Remodelling a nanobody against the archaeal UPF0147 protein Calag_0242

Target, Calag_0242: MSVQASTEEKLKMAINILTGIINDTAVPRNIRRAAANALTYLRDTKLSAGVKAANAISSLDEISQDPNMPFHARTRIWQVLSMLETIKD

Starting nanobody: QLQLVETGGGLVKPGGSLRLSCVVSGFTSNIYASAWVRQAPGKELEWVSSIRGLSGKTYYEDSVKGRFTISTDNAKNTLYLQMSSLKPEDTAVYYCARLVDIFVPEPYWGQGTQVTVSS

Backbone model:
Amino acid sequence: MSVQASTEEKLKMAINILTGIINDTAVPRNIRRAAANALTYLRDTKLSAGVKAANAISSLDEISQDPNMPFHARTRIWQVLSMLETIKD
Amino acid sequence: QLQLVETGGGLVKPGGSLRLSCVVSGFTSNIYASAWVRQAPGKELEWVSSIRGLSGKTYYEDSVKGRFTISTDNAKNTLYLQMSSLKPEDTAVYYCARLVDIFVPEPYWGQGTQVTVSS
């Protein structure tokens, strides 16, 4: 059995992964913008962890089916979405 | 040792249907996300569909929407892809990919199963 990471650890990792996507010029602009919007929610100190995660997921879901997403970005967004889904208030 | 095995591929005429299965063997406690990915001859890997482990939310690339359905049966540790209205451009090796550790960015991959759509 593995120990589940804390909510703060998950948020920090999600922020790091999204930052990598935002800075990757091989990723189309609309996808980098969705990642930036998600990041804004994750960093909003007025939101609870569950609300941060839900809003970030919504931003990323908008582009999750985009055919122009490069495969490496898709696996990273897949990782972020899976991580955020585990965050609850 | 965790191992993924795809089955259900084969030769089918245009308009036909197939159901692909991906069974996990070995010991696993969590599957956070699962996907089908395909590779046509001479082409790069193409994401087809994915499903979230907790919410069950499904995602499809545009060309398969309405024709393919991804699903899971957790009691059997099995991922499915129901394919209908198959077209020659669906010809590919289909791989399953399953994410079992959210801290490791690489999913586990199956060996692939060939789908050939030809008249």
């Amino acid at each position: 059995m593995s120990v589940q990471a804390s909510t703060e650890e998950k948020l920090k990792m999600a922020i790091n992964i999204l930052t990598g996507i935002i800075n990757d010029t091989a990723v189309p602009r609309n996808i980098r913008r969705a990642a930036a919007n998600a990041l804004t929610y994750l960093r909003d100190t007025k939101l609870s962890a569950g609300v941060k995660a839900a809003n970030a997921i919504s931003s990323l879901d908008e582009i999750s089916q985009d055919p122009n997403m490069p495969f490496h970005a898709r696996t990273r967004i897949w990782q972020v979405l899976s991580m955020l889904e585990t965050i609850k208030d | 040792q965790l191992q993924l095995v795809e089955t259900g591929g084969g030769l089918v005429k245009p308009g036909g249907s197939l159901r692909l299965s991906c069974v996990v063997s070995g010991f696993t406690s969590n599957i956070y996300a699962s996907a089908w990915v395909r590779q046509a001859p001479g082409k790069e890997l193409e994401w087809v569909s994915s499903i979230r482990g907790l919410s069950g939310k499904t995602y499809y690339e545009d060309s398969v929407k309405g024709r393919f359905t991804i699903s899971t049966d957790n009691a059997k540790n099995t991922l499915y892809l129901q394919m209908s209205s198959l077209k020659p451009e669906d010809t590919a090796v289909y791989y399953c990919a399953r994410l079992v550790d959210i801290f490791v960015p690489e999913p586990y991959w199956g060996q692939g199963t060939q789908v050939t759509v030809s008249s």

The site lay on the target's helices. Target Trp78 and Phe71 offered aromatic surfaces to the binder's loops and framework, acidic Asp61 and Glu85 faced its CDR2 loop, and Gln79 met the backbone of CDR3. Numbering is sequential along each chain, not by an antibody scheme. All structures and binding effects described here were computed, not measured. Each mutant was made from, and compared with, the baseline, meaning the best design up to that point.

1. S55D replaced a CDR2 serine that formed side-chain and backbone hydrogen bonds with target Glu85. The replacement appeared detrimental to predicted binding. Aspartate kept only the backbone bond and set a negative charge beside that glutamate, so repulsion was the likely cost.

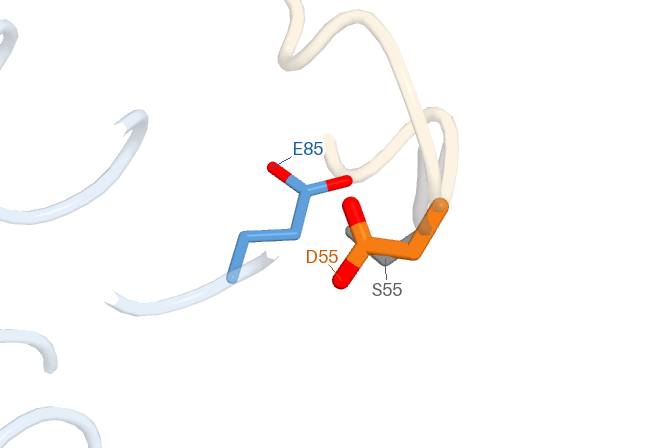
S55D beside target Glu85, with the old side chain gray, the new one orange and the target blue. These views use one predicted model apiece and draw its polar contacts as dashes; the description keeps to bonds found in a majority of the models.

2. N30S changed a CDR1 asparagine with no lasting target contact. Per the calculations, it was neutral, and the baseline stood. Serine found no partner either, which suggested that the position contributed little to the interface.

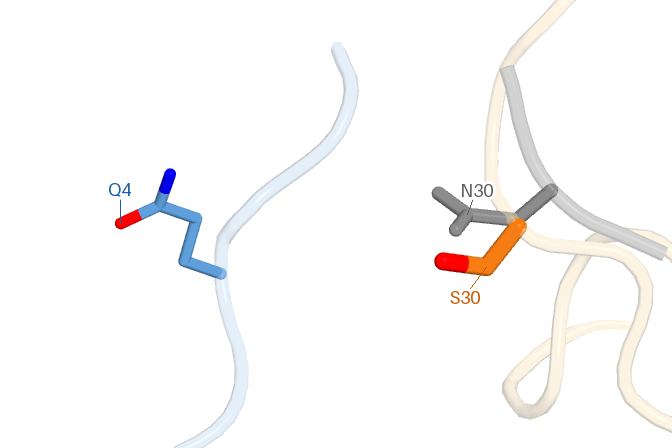
N30S with target Gln4.

3. Y32R+S55M+Y59V altered three contact residues: binder Tyr32 in CDR1 lay against target Thr86, binder Ser55 bonded to target Glu85, and binder Tyr59 in CDR2 bonded to target Asp61 while covering Ser64 and Gln65. Following these replacements, the binder was predicted to bind about as strongly as before, and they were not kept. Arginine still reached Thr86, but methionine had no stable contact and valine only grazed the target. The binder shifted, and its framework residues Leu45 and Trp47 gained packing that may have offset the lost hydrogen bonds.

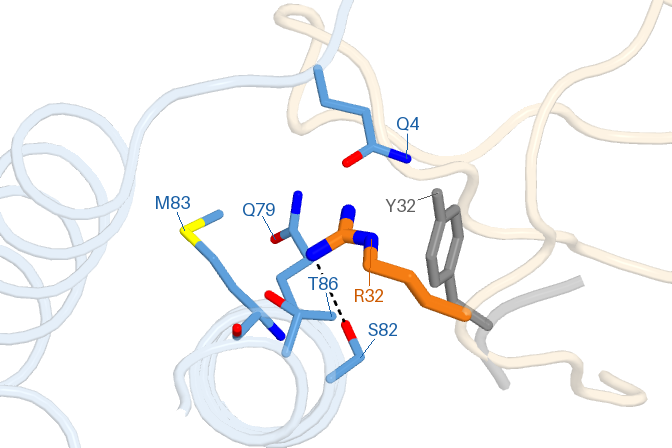
Y32R with target Gln4, Gln79, Ser82, Met83 and Thr86.

4. Consider A35F, at a CDR1 alanine resting on target Trp78: it tended to leave modelled binding alone and was not adopted. Phenylalanine met the same ring while binder Ala97 and Pro107 lost it, apparently trading one set of contacts for another.

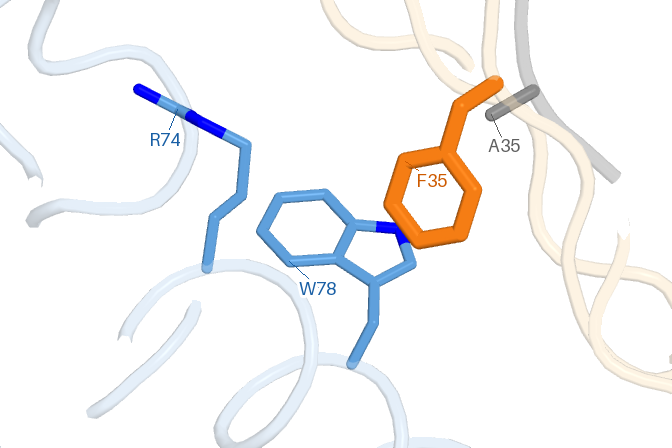
A35F with target Arg74 and Trp78.

5. G56R put a long, positive side chain on a CDR2 position that had no regular contact. It appeared inconsequential for computed binding, leaving the baseline unchanged. Arginine engaged nothing on the target, so merely adding charge to the loop facing the acidic residues seemed insufficient.

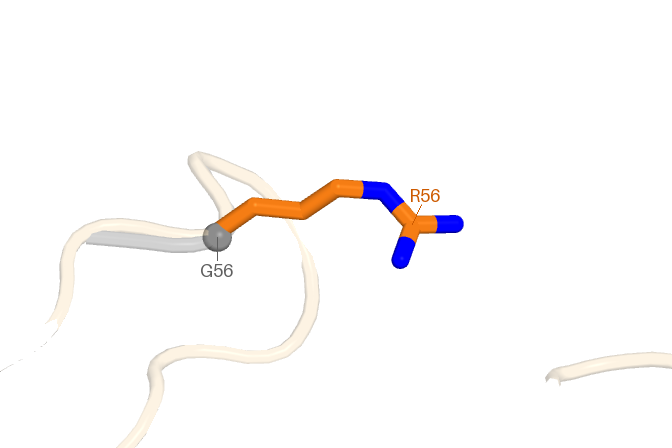
G56R, with no target residue near enough to draw.

6. S55G removed the side chain of the binder serine bonded to target Glu85. Per the predictions, the replacement was neutral, and serine stayed. Glycine only brushed Glu85, but binder Arg52 gained a salt bridge to target Asp61, and binder Pro105 a backbone hydrogen bond to target Arg76. These may have compensated for the serine's bonds.

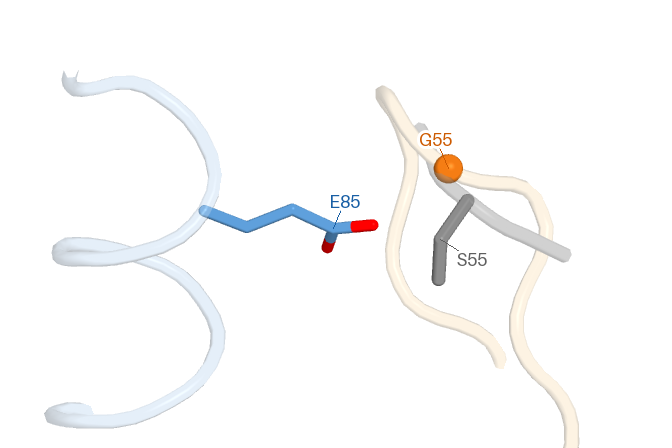
S55G with target Glu85.

7. L99I changed a CDR3 leucine that lightly touched target Trp78, Gln79 and Ser82. Following it, the binder was expected to bind as strongly as before, so leucine remained. Isoleucine settled against Trp78 and Ser82, but binder Ile102 lost its backbone hydrogen bond to Gln79, perhaps cancelling the gain.

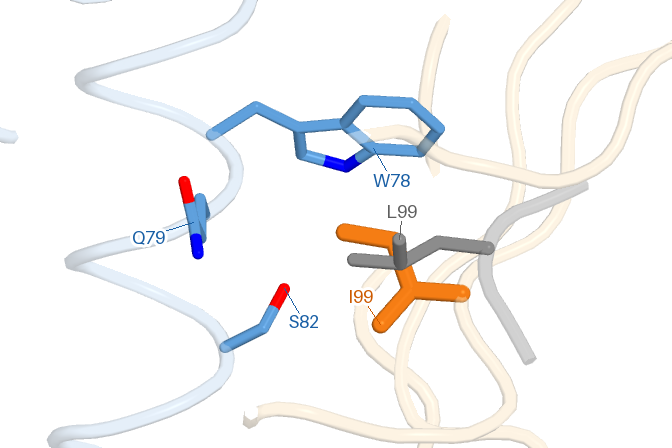
L99I with target Trp78, Gln79 and Ser82.

8. Consider L54I, at a CDR2 leucine lying against target Glu85 and Thr86: it tended to improve predicted binding, and this mutant became the baseline. Isoleucine kept both contacts and added a backbone hydrogen bond to Glu85. Because it branches closer to the main chain than leucine, it may have favored a loop shape suited to that bond.

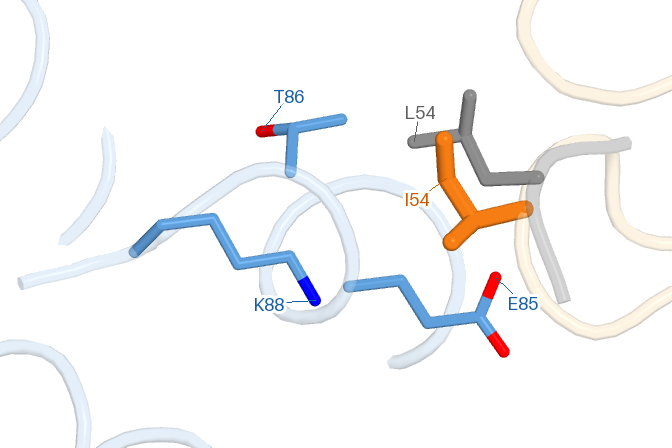
L54I with target Glu85, Thr86 and Lys88.

9. R98F replaced a CDR3 arginine that only skimmed target Trp78. It appeared detrimental to modelled binding. Phenylalanine made no lasting contact, and the otherwise unchanged interface offered no clear explanation.

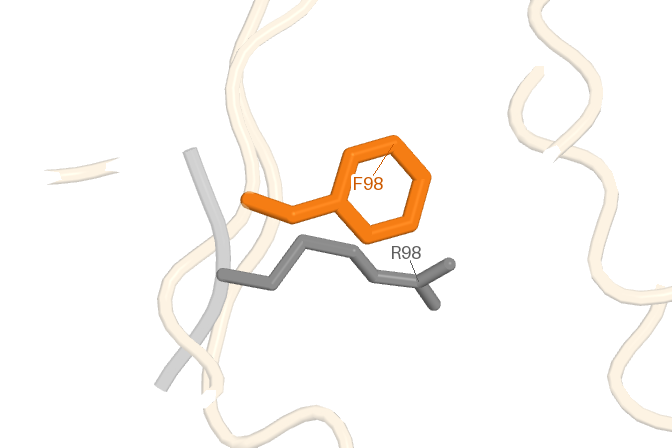
R98F, with no target residue near enough to draw.

10. S55V exchanged the binder serine bonded to target Glu85 for a branched, nonpolar residue. Per the calculations, this compromised binding. Valine touched Glu85 without hydrogen bonding, and binder Ile54 lost its backbone bond to it too. Since glycine had been tolerated, added bulk disturbing the loop was a likelier cause than the missing hydroxyl alone.

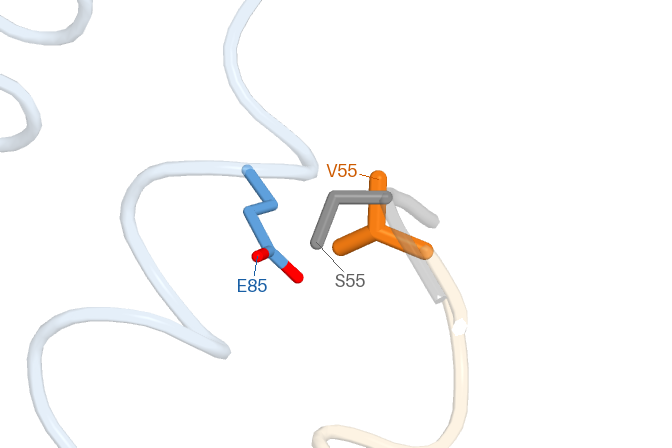
S55V with target Glu85.

11. Y32V shortened the CDR1 residue that leaned on target Thr86. Following this replacement, the binder was predicted to bind more weakly. Valine met target Ser82 instead. Reach may have mattered, as the long arginine in mutant 3 had preserved the Thr86 contact.

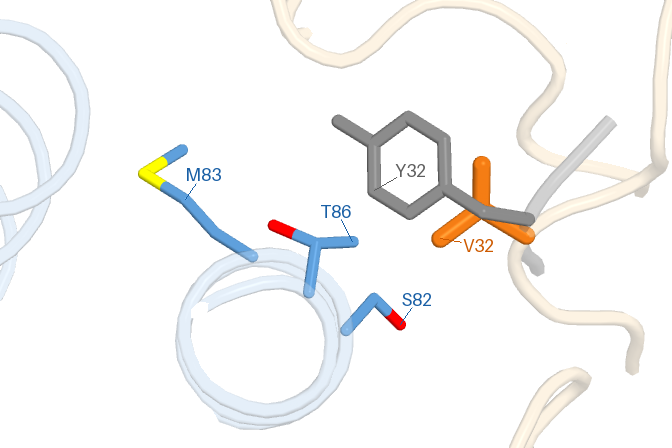
Y32V with target Ser82, Met83 and Thr86.

12. Consider S34T, which added a methyl group to a CDR1 serine grazing target Trp78: it tended to worsen computed binding. Threonine had no stable target contact, and binder Tyr32 came off target Thr86. The extra bulk may have acted indirectly by nudging CDR1.

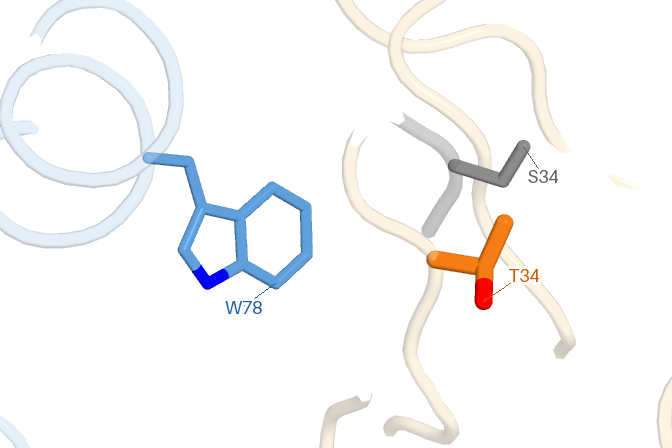
S34T with target Trp78.

13. S55K placed a positive charge where the binder serine had bonded to target Glu85. It appeared detrimental to predicted binding. Lysine formed no salt bridge, while binder Arg52 lost its packing against Glu85 and binder Ile54 its backbone bond. As with valine, a larger residue probably unsettled its neighbors, although methionine had been tolerated amid the other changes of mutant 3.

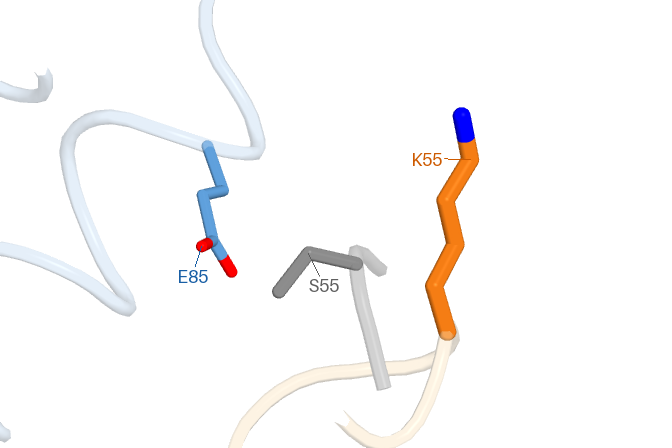
S55K with target Glu85.

14. A33F+G53E+V104G changed each CDR in turn: binder Ala33 rested on target Trp78, binder Gly53 brushed target Glu85, and binder Val104 had no regular partner. Per the predictions, the combination boosted binding, and it became the baseline. Phenylalanine lay against Trp78, glutamate made no lasting contact, and glycine formed a backbone hydrogen bond to target Gln79, though binder Ile54 lost its bond to Glu85. A broader aromatic surface or a more pliable CDR3 could have helped, but no replacement was tested alone.

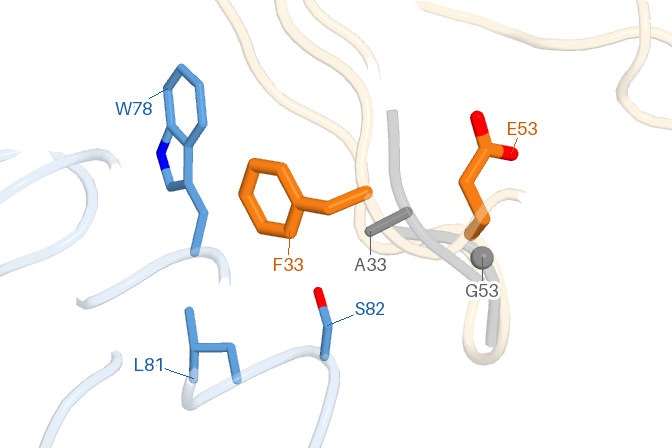
A33F and G53E with target Trp78, Leu81 and Ser82.

15. E106Q removed the charge of a CDR3 glutamate with no stable target contact. Following it, the binder was modelled to bind about as strongly as before, and glutamate was retained. Glutamine only skimmed target Thr75, probably too lightly to matter.

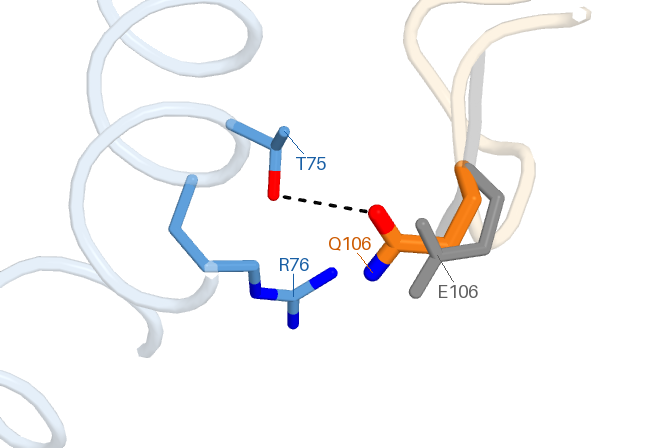
E106Q with target Thr75 and Arg76.

16. Consider L99I again, with the binder's leucine now resting on target Gln79: it tended to improve predicted binding and joined the baseline. Isoleucine contacted both Trp78 and Gln79 of the target. Binder Asp101 and Pro105 gained backbone hydrogen bonds to target Gln79 and Arg76, respectively. The contrast with mutant 7 suggested that the intervening replacements had changed how CDR3 accommodated isoleucine.

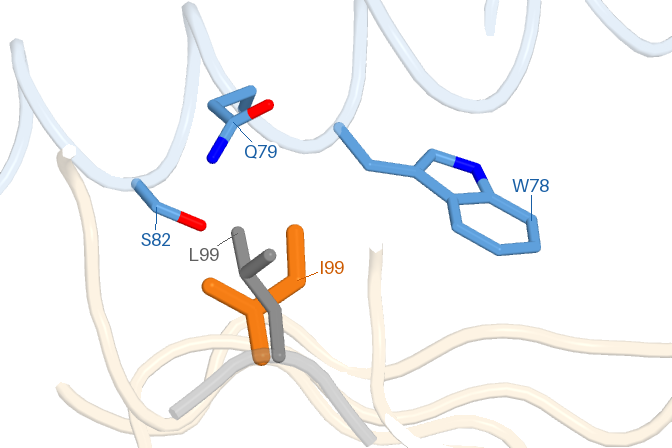
L99I with target Trp78, Gln79 and Ser82.

17. I99V trimmed a carbon from the CDR3 isoleucine set against target Trp78 and Gln79. It appeared inconsequential for computed binding, so isoleucine stayed. Valine only grazed target Trp78 and Ser82, and binder Asp101 lost its bond, while binder Ala97 regained Trp78. Branching near the backbone, common to both residues, may have mattered more than any one contact.

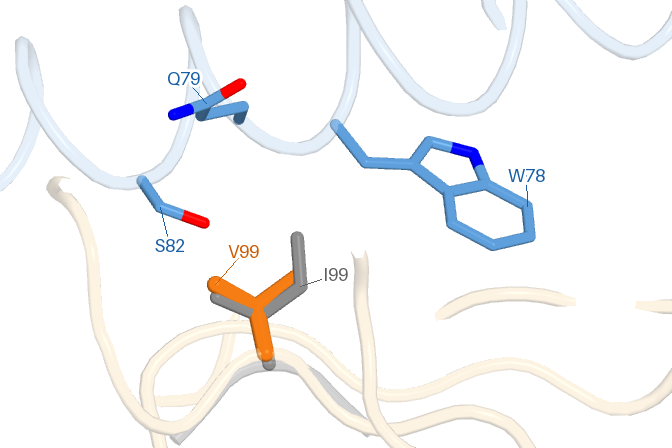
I99V with target Trp78, Gln79 and Ser82.

18. R52P+E53G+E106D replaced the CDR2 arginine salt-bridged to target Asp61 and Glu85, its neighbor that brushed Glu85, and a CDR3 glutamate without a partner. Per the calculations, the combination severely compromised binding. Proline touched Glu85 but supplied neither bridge, and the other new residues made no lasting contacts. Lost charge pairing was a plausible cause, though this mutant could not separate the three replacements.

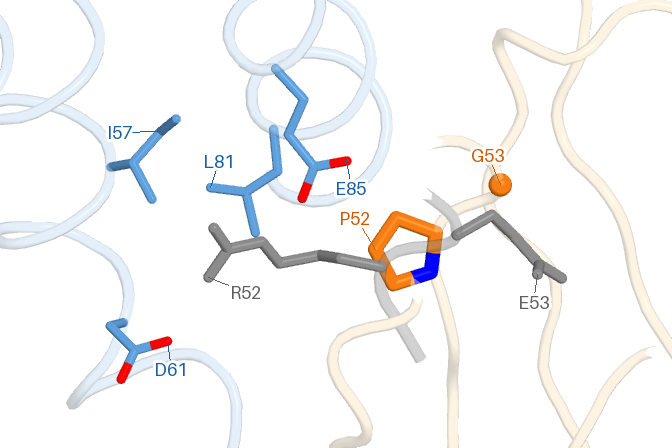
R52P and E53G with target Ile57, Asp61, Leu81 and Glu85.

19. R52N changed only the binder arginine bridging target Asp61 and Glu85. Following it, the binder was predicted to bind far more weakly. Asparagine still touched Glu85, but both salt bridges vanished, along with binder Ser55's hydrogen bonds. A short, neutral side chain evidently could not span the two acids, which also supported the reading of mutant 18.

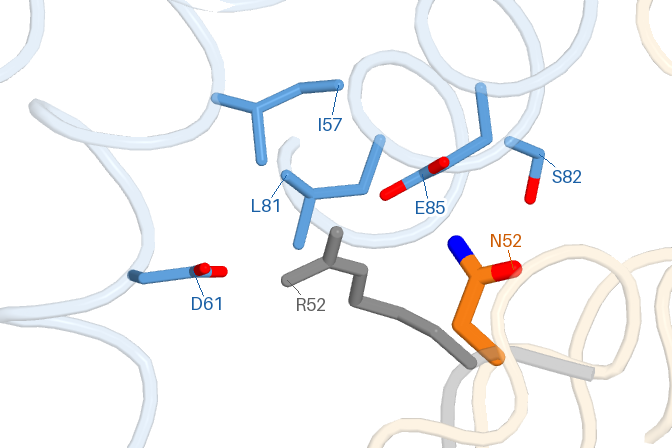
R52N with target Ile57, Asp61, Leu81, Ser82 and Glu85.

The best design overall was mutant 16, carrying A33F+G53E+L54I+L99I+V104G. It was predicted to bind far better than the starting nanobody, with a confidently modelled interface.

Final nanobody: QLQLVETGGGLVKPGGSLRLSCVVSGFTSNIYFSAWVRQAPGKELEWVSSIREISGKTYYEDSVKGRFTISTDNAKNTLYLQMSSLKPEDTAVYYCARIVDIFGPEPYWGQGTQVTVSS

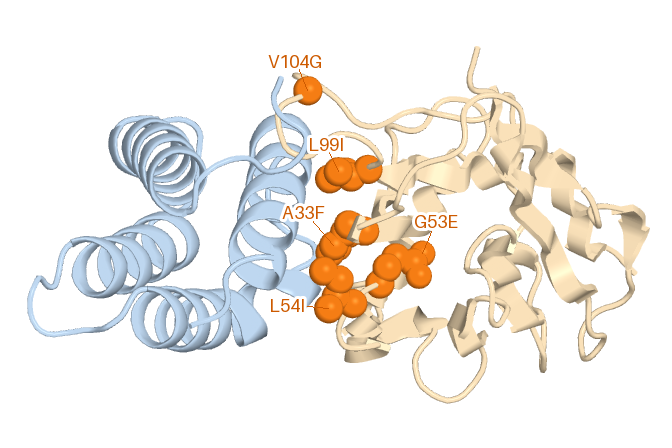
The final complex, with the target pale blue, the binder pale orange and side chains that differ from the start as orange spheres.

Against this target, the predictions favored a long, positive side chain at binder position 52, where arginine paired with target Asp61 and Glu85. Binder Lys57 and Tyr59 added polar contacts to Asp61, while binder Ile54 and a small Ser55 fitted against Glu85. Target Trp78 was enclosed by aromatic and aliphatic binder residues, including Phe33, Trp47, a branched Ile99 and Pro107, and target Phe71 by the hydrophobic framework residues Val37, Leu45, Trp47 and Trp109. Target Gln79 and Arg76 took backbone hydrogen bonds from a CDR3 with glycine at 104, and the binder's long Tyr32 reached target Thr86.

In the binder, the predictions disfavored losing Arg52 most of all. They also went against aspartate, valine or lysine at 55, valine at 32, threonine at 34 and phenylalanine at 98, even though those last two positions scarcely touched the target.